# Designing a minibinder against Cryptosporidium sulfhydryl oxidase

A tryptophan presents its broad ring from a helix of Cryptosporidium sulfhydryl oxidase, amid tyrosines, a phenylalanine and proline-rich loops. This site is the target of a helical, 78-residue minibinder. Every structure and binding effect described here is computed, not measured.

Target sequence, possibly a single domain: MFLFGKKLDKQCVEENCNDEFIDIKNKVELEGRSGKPPNLREIGAATWLYLHNMANKYPEDPNSSDKERYKNWIYHFSNLYPCKVCRNGMKKILENNPPSLNDRKDFVLWLCEFHNKVNQELGAKTYKCNYQDLLKKFNN

Starting binder: KSEEERDKLLEEMKELIKELDSEEAKPLRKFAELMLDFARFDEGDLKIAMLAALIIVRYSGDEDVVKKVKKIVEKLKE

The two are predicted to dock like this:
């Protein structure tokens, strides 16, 4: 452990603190980018990428079933995410900021702010939440 | 690739997830299963299958399991 050498290899181990919006398809070597097993940061980045793509596919005019299903998905996700610190943070955030599911724009923007709040808890970079930019960025 | 073939590959991956039996891996099995179940709903979302694959590779100590996962991923990409 290199305290003064600044080897802080655990600083982002349980994190998604700065998700790289990368093309996971081209980078799944199943042993990580460096030929090693994928770390929690890589798993986190893939997870958030998926979530943003999912939000972009949320119906523009959701029915009650859509709202309930996506609400349940968010809470299941928050309880099962493979980062204990993240799960604890998500629980607190959701208590004060339940999912906004009235239409696609609400959910896309809510997820962006949710992601930012998680990143803030981890000391990671946050992003400006603009609906049109998010639709373009996560269109795959 | 037909929807039937894709679903078979996803089911094979779920079986490999069951082989993750350490205490550290147990919560991750449920997470990976949730991801794979949602992948059937969100047609053609290869990203979620890749996430499940990353989890299996991360937490499996078994080289044969890793090889099986790589084959599944290759077939999903076809």
């Amino acid at each position: 452990m290199f305290l003064f050498g600044k080897k802080l290899d655990k600083q982002c181990v349980e994190e998604n603190c700065n998700d790289e919006f990368i093309d996971i398809k081209n980078k799944v070597e199943l042993e990580g980018r460096s030929g090693k097993p994928p770390n929690l940061r890589e798993i986190g980045a893939a997870t958030w990428l998926y979530l943003h793509n999912m939000a972009n596919k949320y119906p523009e005019d959701p029915n009650s079933s859509d709202k309930e299903r996506y609400k349940n998905w968010i809470y299941h996700f928050s309880n099962l995410y493979p980062c204990k610190v993240c799960r604890n943070g998500m629980k607190k955030i959701l208590e004060n900021n339940p999912p906004s599911l009235n239409d696609r724009k609400d959910f896309v923007l809510w997820l962006c702010e949710f992601h930012n709040k998680v990143n803030q808890e981890l000391g990671a970079k946050t992003y400006k939440c603009n609906y049109q930019d998010l639709l373009k960025k996560f269109n795959n | 690739k037909s929807e039937e073939e894709r679903d078979k590959l996803l089911e094979e991956m779920k079986e490999l997830i069951k082989e993750l039996d350490s205490e550290e891996a147990k919560p991750l099995r449920k997470f990976a299963e949730l991801m794979l179940d949602f992948a059937r709903f969100d047609e053609g979302d290869l990203k979620i299958a890749m996430l499940a694959a990353l989890i299996i590779v991360r937490y499996s100590g078994d080289e044969d399991v890793v090889k099986k996962v790589k084959k599944i991923v290759e077939k999903l990409k076809e």

At the start, binder helix 2 lies along target W73, F77 and L80, while helix 3 runs from target Y50 toward P38. Each candidate is compared with the parent, the best design up to that point. All substitutions are in the binder.

## F31→Y and D45→P

Q: Is predicted binding gained or reduced with F31→Y and D45→P?

A: Reduced, so the parent stays. Binder F31 nestles among target F77, L80, Y81 and P82, and binder D45 meets target Y50. The candidate cannot be placed reliably. Burying a hydroxyl or putting proline in helix 3 could each be costly.

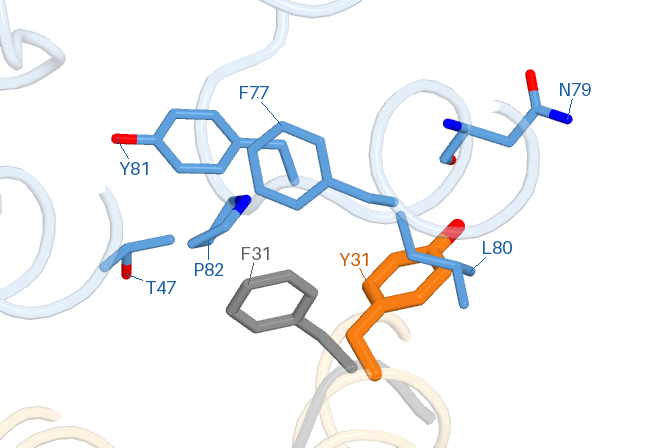
F31→Y, overlaid on the parent's pose near target F77, L80, Y81 and P82, with the old side chain gray, the new one orange and target residues blue. These views use one predicted model apiece and draw its polar contacts as dashes; the description keeps to bonds found in a majority of the models.

## L34→E, F38→I and K47→E

Q: My budget covers only improvements. Does the candidate with L34→E, F38→I and K47→E qualify?

A: It qualifies; predicted binding goes up, and it becomes the parent. Binder E47 gives up lysine's hydrogen bond to the target N140 backbone, but bonds to target N53 and lies against Y50. The other positions shed contacts, with E34 keeping only target L80 and I38 only target W73. Binder M35 also reaches target Y50. No single substitution can take the credit.

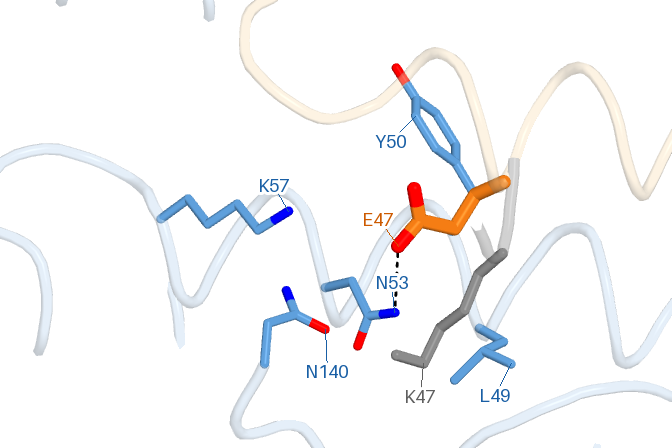
K47→E beside target Y50, N53 and N140.

## F41→E, L51→A and L54→V

Q: Is predicted binding impaired by F41→E, L51→A and L54→V?

A: Yes, severely, and the parent stays. Binder F41 rests on target W73, L51 on target I43, and L54 on target V28, L30, P38 and I43. The candidate has no dependable docked position, probably because so much nonpolar surface disappears at once.

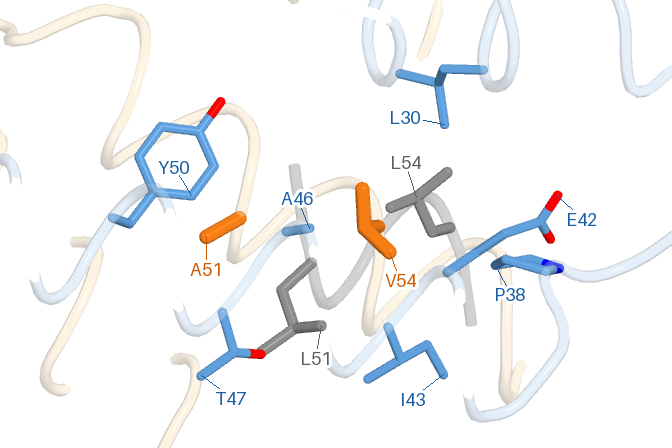
L54→V and L51→A near target L30, P38, I43 and A46.

## P27→I and E47→D

Q: True or false: with P27→I and E47→D, the binder is predicted to bind less well than the parent.

A: True, so neither is kept. Binder D47 still meets target Y50 but loses the hydrogen bond to N53, plausibly because aspartate is a carbon shorter. Position 27 merely grazes the target with either residue. The salt bridge from binder E43 to target K57 also goes.

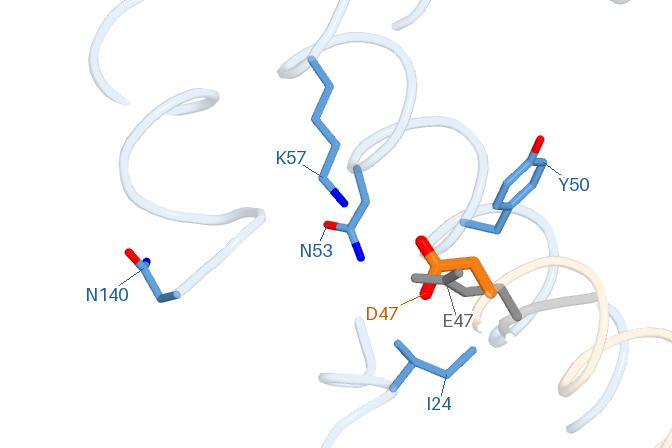
E47→D near target Y50, N53 and K57.

## K77→L

Q: Does K77→L raise or lower predicted binding?

A: It lowers it sharply, and the parent stays. Binder K77, in helix 4, has no persistent contact with the target, yet the leucine version cannot be docked with confidence. The contacts do not explain this result.

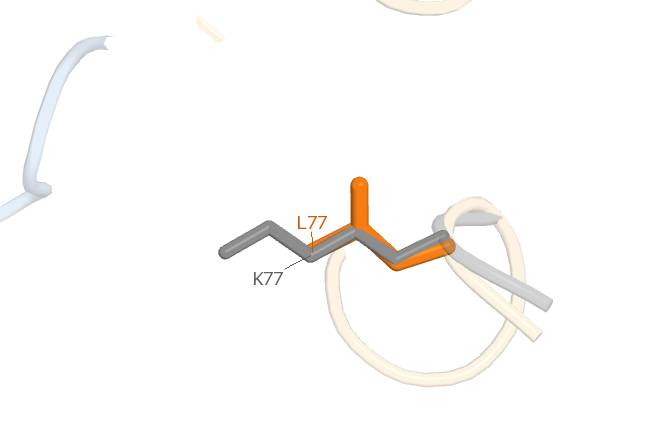
K77→L, overlaid on the parent's pose, with no target residue close enough to draw.

## I48→V and R58→G

Q: If I pay only for better binders, do I48→V and R58→G make the cut?

A: They do; modelled binding rises, and both carry forward. Binder position 48 stays against target Y50. Binder R58 lies on target P38, L40 and I43 and bonds to the P38 backbone, whereas G58 forms backbone-to-backbone hydrogen bonds with target G35 and K36. The binder repositions, its V57 bonding to target G35 and its Y59 meeting target P37. Removing the long side chain may let the main chains approach, though neither substitution is tested alone.

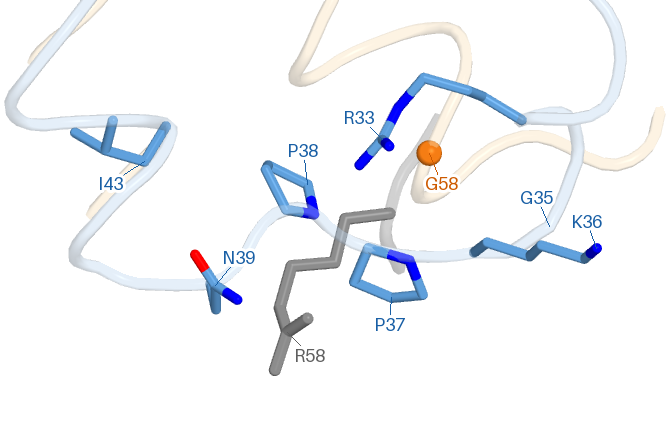
R58→G beside target G35, K36, P37 and P38.

## L28→V and L51→N

Q: Do L28→V and L51→N harm predicted binding?

A: Yes, badly, and the parent stays. Binder L28 touches target I43 and P82, and binder L51 touches target I43 and A46. No trustworthy complex emerges for the candidate. A shorter side chain and a polar amide probably cover this greasy patch poorly.

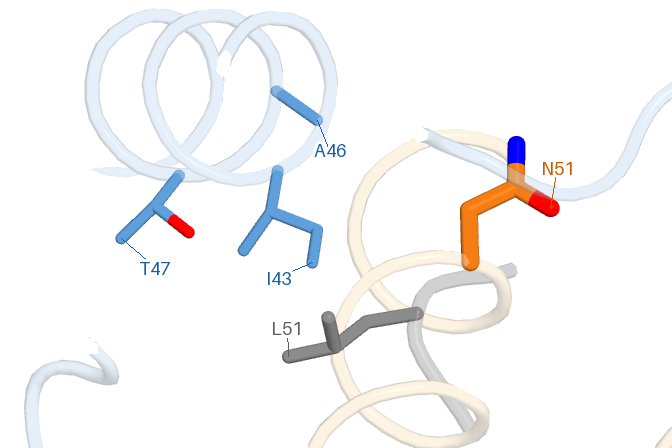
L51→N near target I43, A46 and T47.

## D42→M

Q: True or false: D42→M leaves predicted binding weaker than the parent's.

A: False; it is far stronger, and this is the new parent. Binder D42 hydrogen-bonds to target Y50, while M42 lies against target R69, Y70 and W73. This lone substitution wins even though binder E47 loses its bond to target N53. Flexible, nonpolar methionine likely suits these aromatic rings better than a carboxylate, which is costly to strip of water.

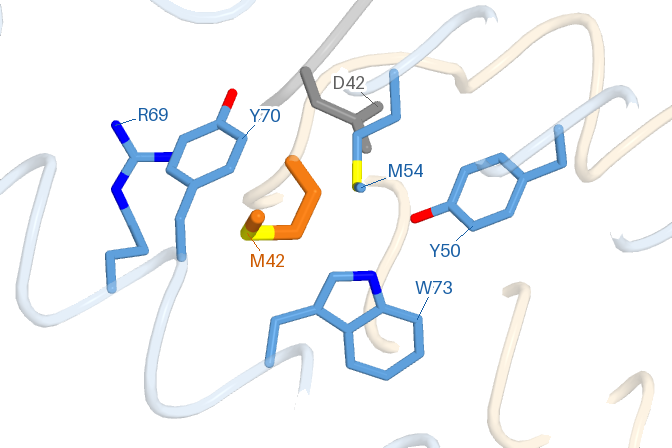
D42→M among target Y50, R69, Y70 and W73.

## E23→P, E43→G and L54→I

Q: Is predicted binding gained or reduced with E23→P, E43→G and L54→I?

A: Gained, and all three carry forward. Binder position 23 stays clear of the target. In the binder's loop, E43 leans on target M54 and K57, which G43 only brushes. Binder I54 keeps target R33 but leaves P38 and E42. Meanwhile binder A39 settles against target Y50 and W73, and binder M42 reaches target M54. Glycine may let helix 2 sit closer, but its share is not isolated.

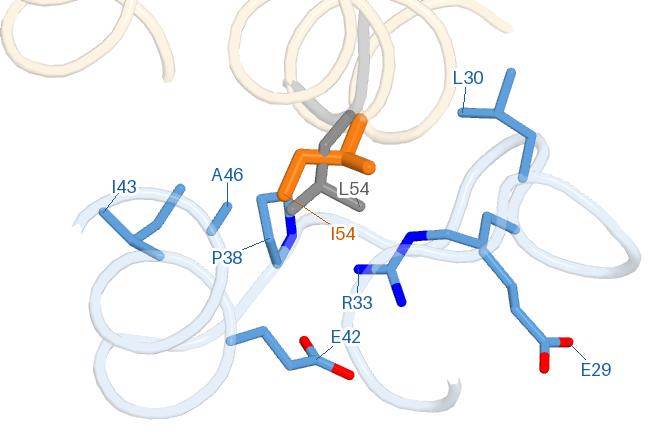
L54→I near target R33, P38 and E42.

## F31→M and G43→I

Q: I can fund only improvements. Does the pair F31→M and G43→I qualify?

A: It doesn't; computed binding drops steeply, so the parent stays. Binder M31 keeps target Y81 and P82 but loses F77 and L80, suggesting that the ring fills this hollow better. Binder I43 meets target K57, while binder A39 leaves target Y50 and binder E47 loses its hydrogen bonds to target N53 and N140. Either substitution could be responsible.

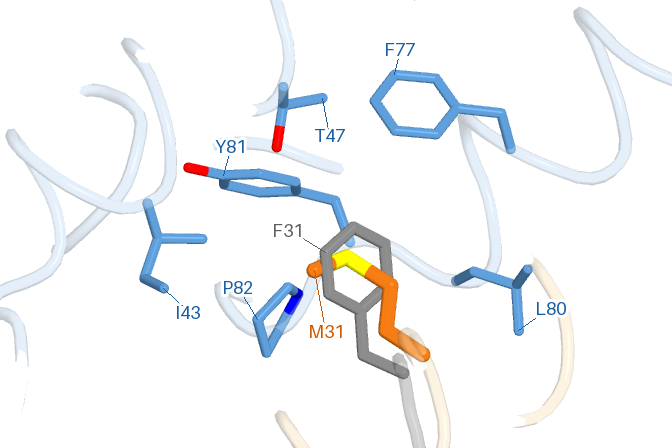
F31→M near target F77, L80, Y81 and P82.

## M50→V and K70→F

Q: Is expected binding impaired by M50→V and K70→F?

A: Yes, greatly, and neither is kept. Binder M50 reaches target V28 and L30, and binder K70 also lies against target L30. Neither replacement holds a lasting contact, perhaps because long, flexible side chains reach this loop more easily. Binder M35 and A39 also lose aromatic partners.

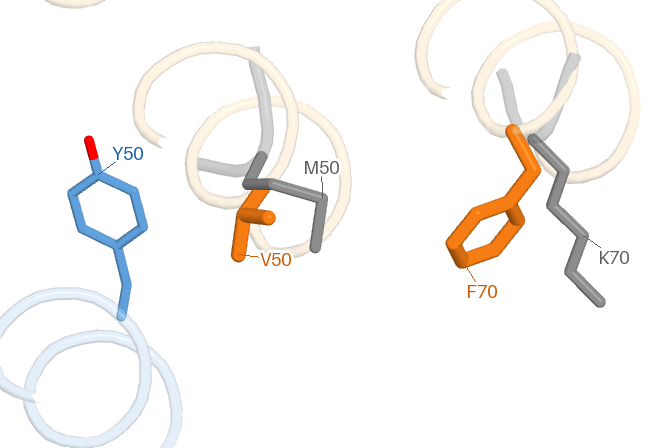
K70→F and M50→V, with the old binder overlaid on the new pose and target Y50 drawn.

## M42→L, L46→D and K70→Q

Q: True or false: M42→L, L46→D and K70→Q together weaken predicted binding.

A: True, and the parent stays. Binder L42 still touches target M54, Y70 and W73, but the backbone hydrogen bond to Y70 goes. Binder D46 loses leucine's faint touch on target N140, and Q70 keeps target L30. Binder M35 leaves target F77, and A39 leaves target Y50 and W73. Branched leucine may seat helix 2 less snugly, though the other substitutions could contribute.

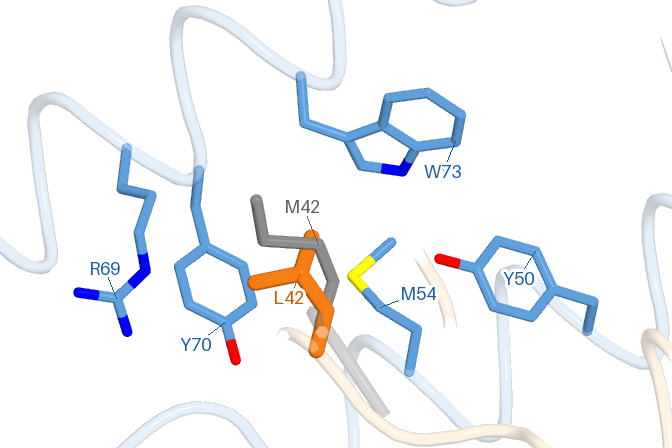
M42→L among target M54, Y70 and W73.

## A53→F

Q: Does A53→F strengthen or weaken modelled binding?

A: It weakens it greatly, so the parent stays. Binder A53 sits against target L30, whereas F53 meets target V28. Farther away, binder A39 loses target Y50 and W73, and binder M42 loses its backbone bond to target Y70. The ring probably needs more room than exists and levers the binder out of place.

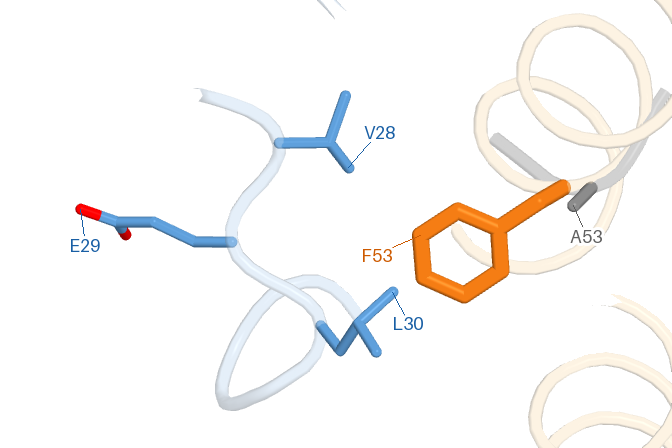
A53→F beside target V28, E29 and L30.

## L28→V, M50→V and K70→F

Q: On a budget reserved for gains, do L28→V, M50→V and K70→F earn a place?

A: They don't; predicted binding falls far below that of the parent, which stays. Binder V28 keeps target I43 but loses P82. The binder slides, V50 trading target V28 and L30 for I24 and K25, and F70 touching target L30 and E31. These contacts apparently cannot make up for helix 2 loosening its hold on target M54, W73 and F77.

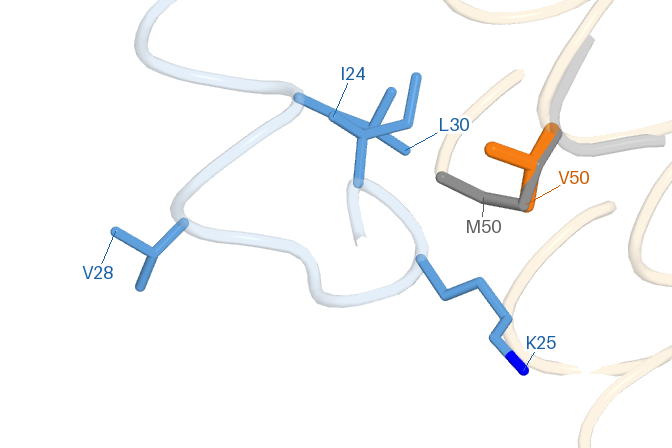
M50→V near target I24, K25, V28 and L30.

## P27→E

Q: Does predicted binding suffer with P27→E?

A: Yes, and the parent stays. Binder P27 only skims target P82, while E27 rests on it and forms a salt bridge with target R87. However, binder A39 loses target Y50 and W73, and binder M42 loses target M54. An exposed ion pair may be worth less than that central packing.

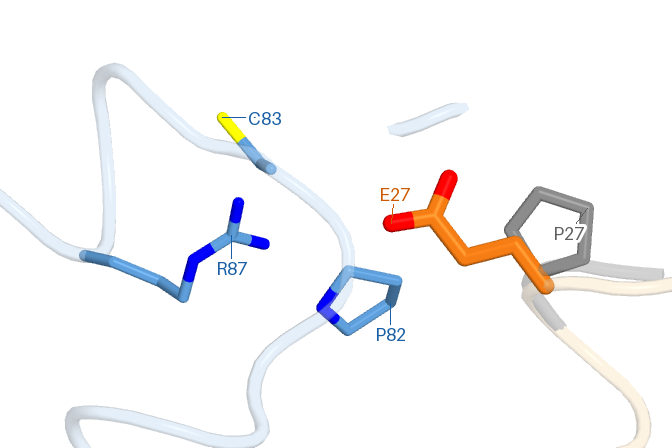
P27→E near target P82 and R87.

## M42→W, E47→L and M50→V

Q: True or false: with M42→W, E47→L and M50→V, predicted binding falls short of the parent's.

A: True, by a wide margin, so none is kept. Binder W42 only brushes target Y50 and Y70, perhaps too bulky for methionine's niche. Binder L47 keeps its neighbors, but its side chain cannot hydrogen-bond to target N53 or N140. Binder V50 retains target V28 and loses L30. The blame cannot be apportioned.

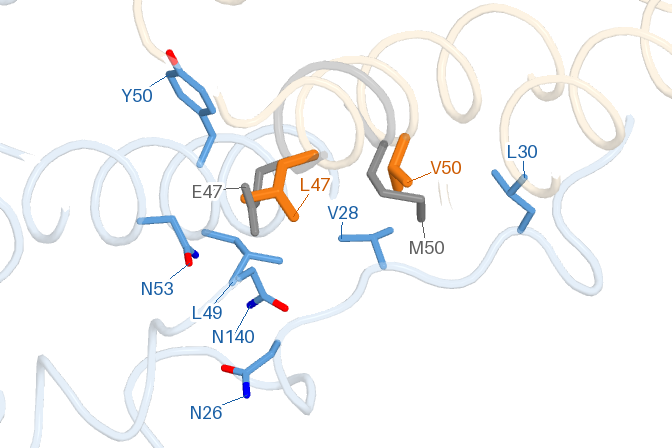
E47→L and M50→V near target V28, L30, Y50, N53 and N140.

## What this target wants

The best design is the candidate that introduces E23→P, E43→G and L54→I. It also inherits L34→E, F38→I, K47→E, I48→V, R58→G and D42→M. Its modelled interface is confident, and it is predicted to bind far better than the start.

Final binder: KSEEERDKLLEEMKELIKELDSPEAKPLRKFAEEMLDIARFMGGDLEVAMLAAIIIVGYSGDEDVVKKVKKIVEKLKE

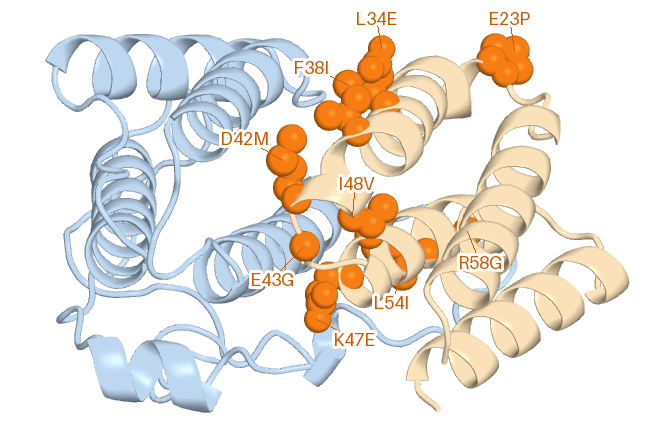
The final complex, with the target pale blue, the binder pale orange and side chains that differ from the start as orange spheres.

The predictions favor close nonpolar packing on target Y50, Y70, W73 and F77. The clearest preference is methionine over aspartate at binder position 42, accompanied by binder M35, I38 and a small A39. Binder F31 fills the hollow beside target F77 and P82, and binder L28 and L51 cover target I43. Toward target L30, the predictions favor a small residue at binder position 53 and, less certainly, a long, flexible one at 50.

The favored polar contacts run from binder E47 to target N53 and N140, and from the backbone of binder V57 and G58 to target G35 and K36. Glycine at binder positions 43 and 58 appears helpful, though like most preferences here, this rests on grouped substitutions.

The predictions argue against bulk at binder position 53, shrinking the leucines that cover target I43, and buying peripheral contacts at the expense of the fit against target Y50 and W73.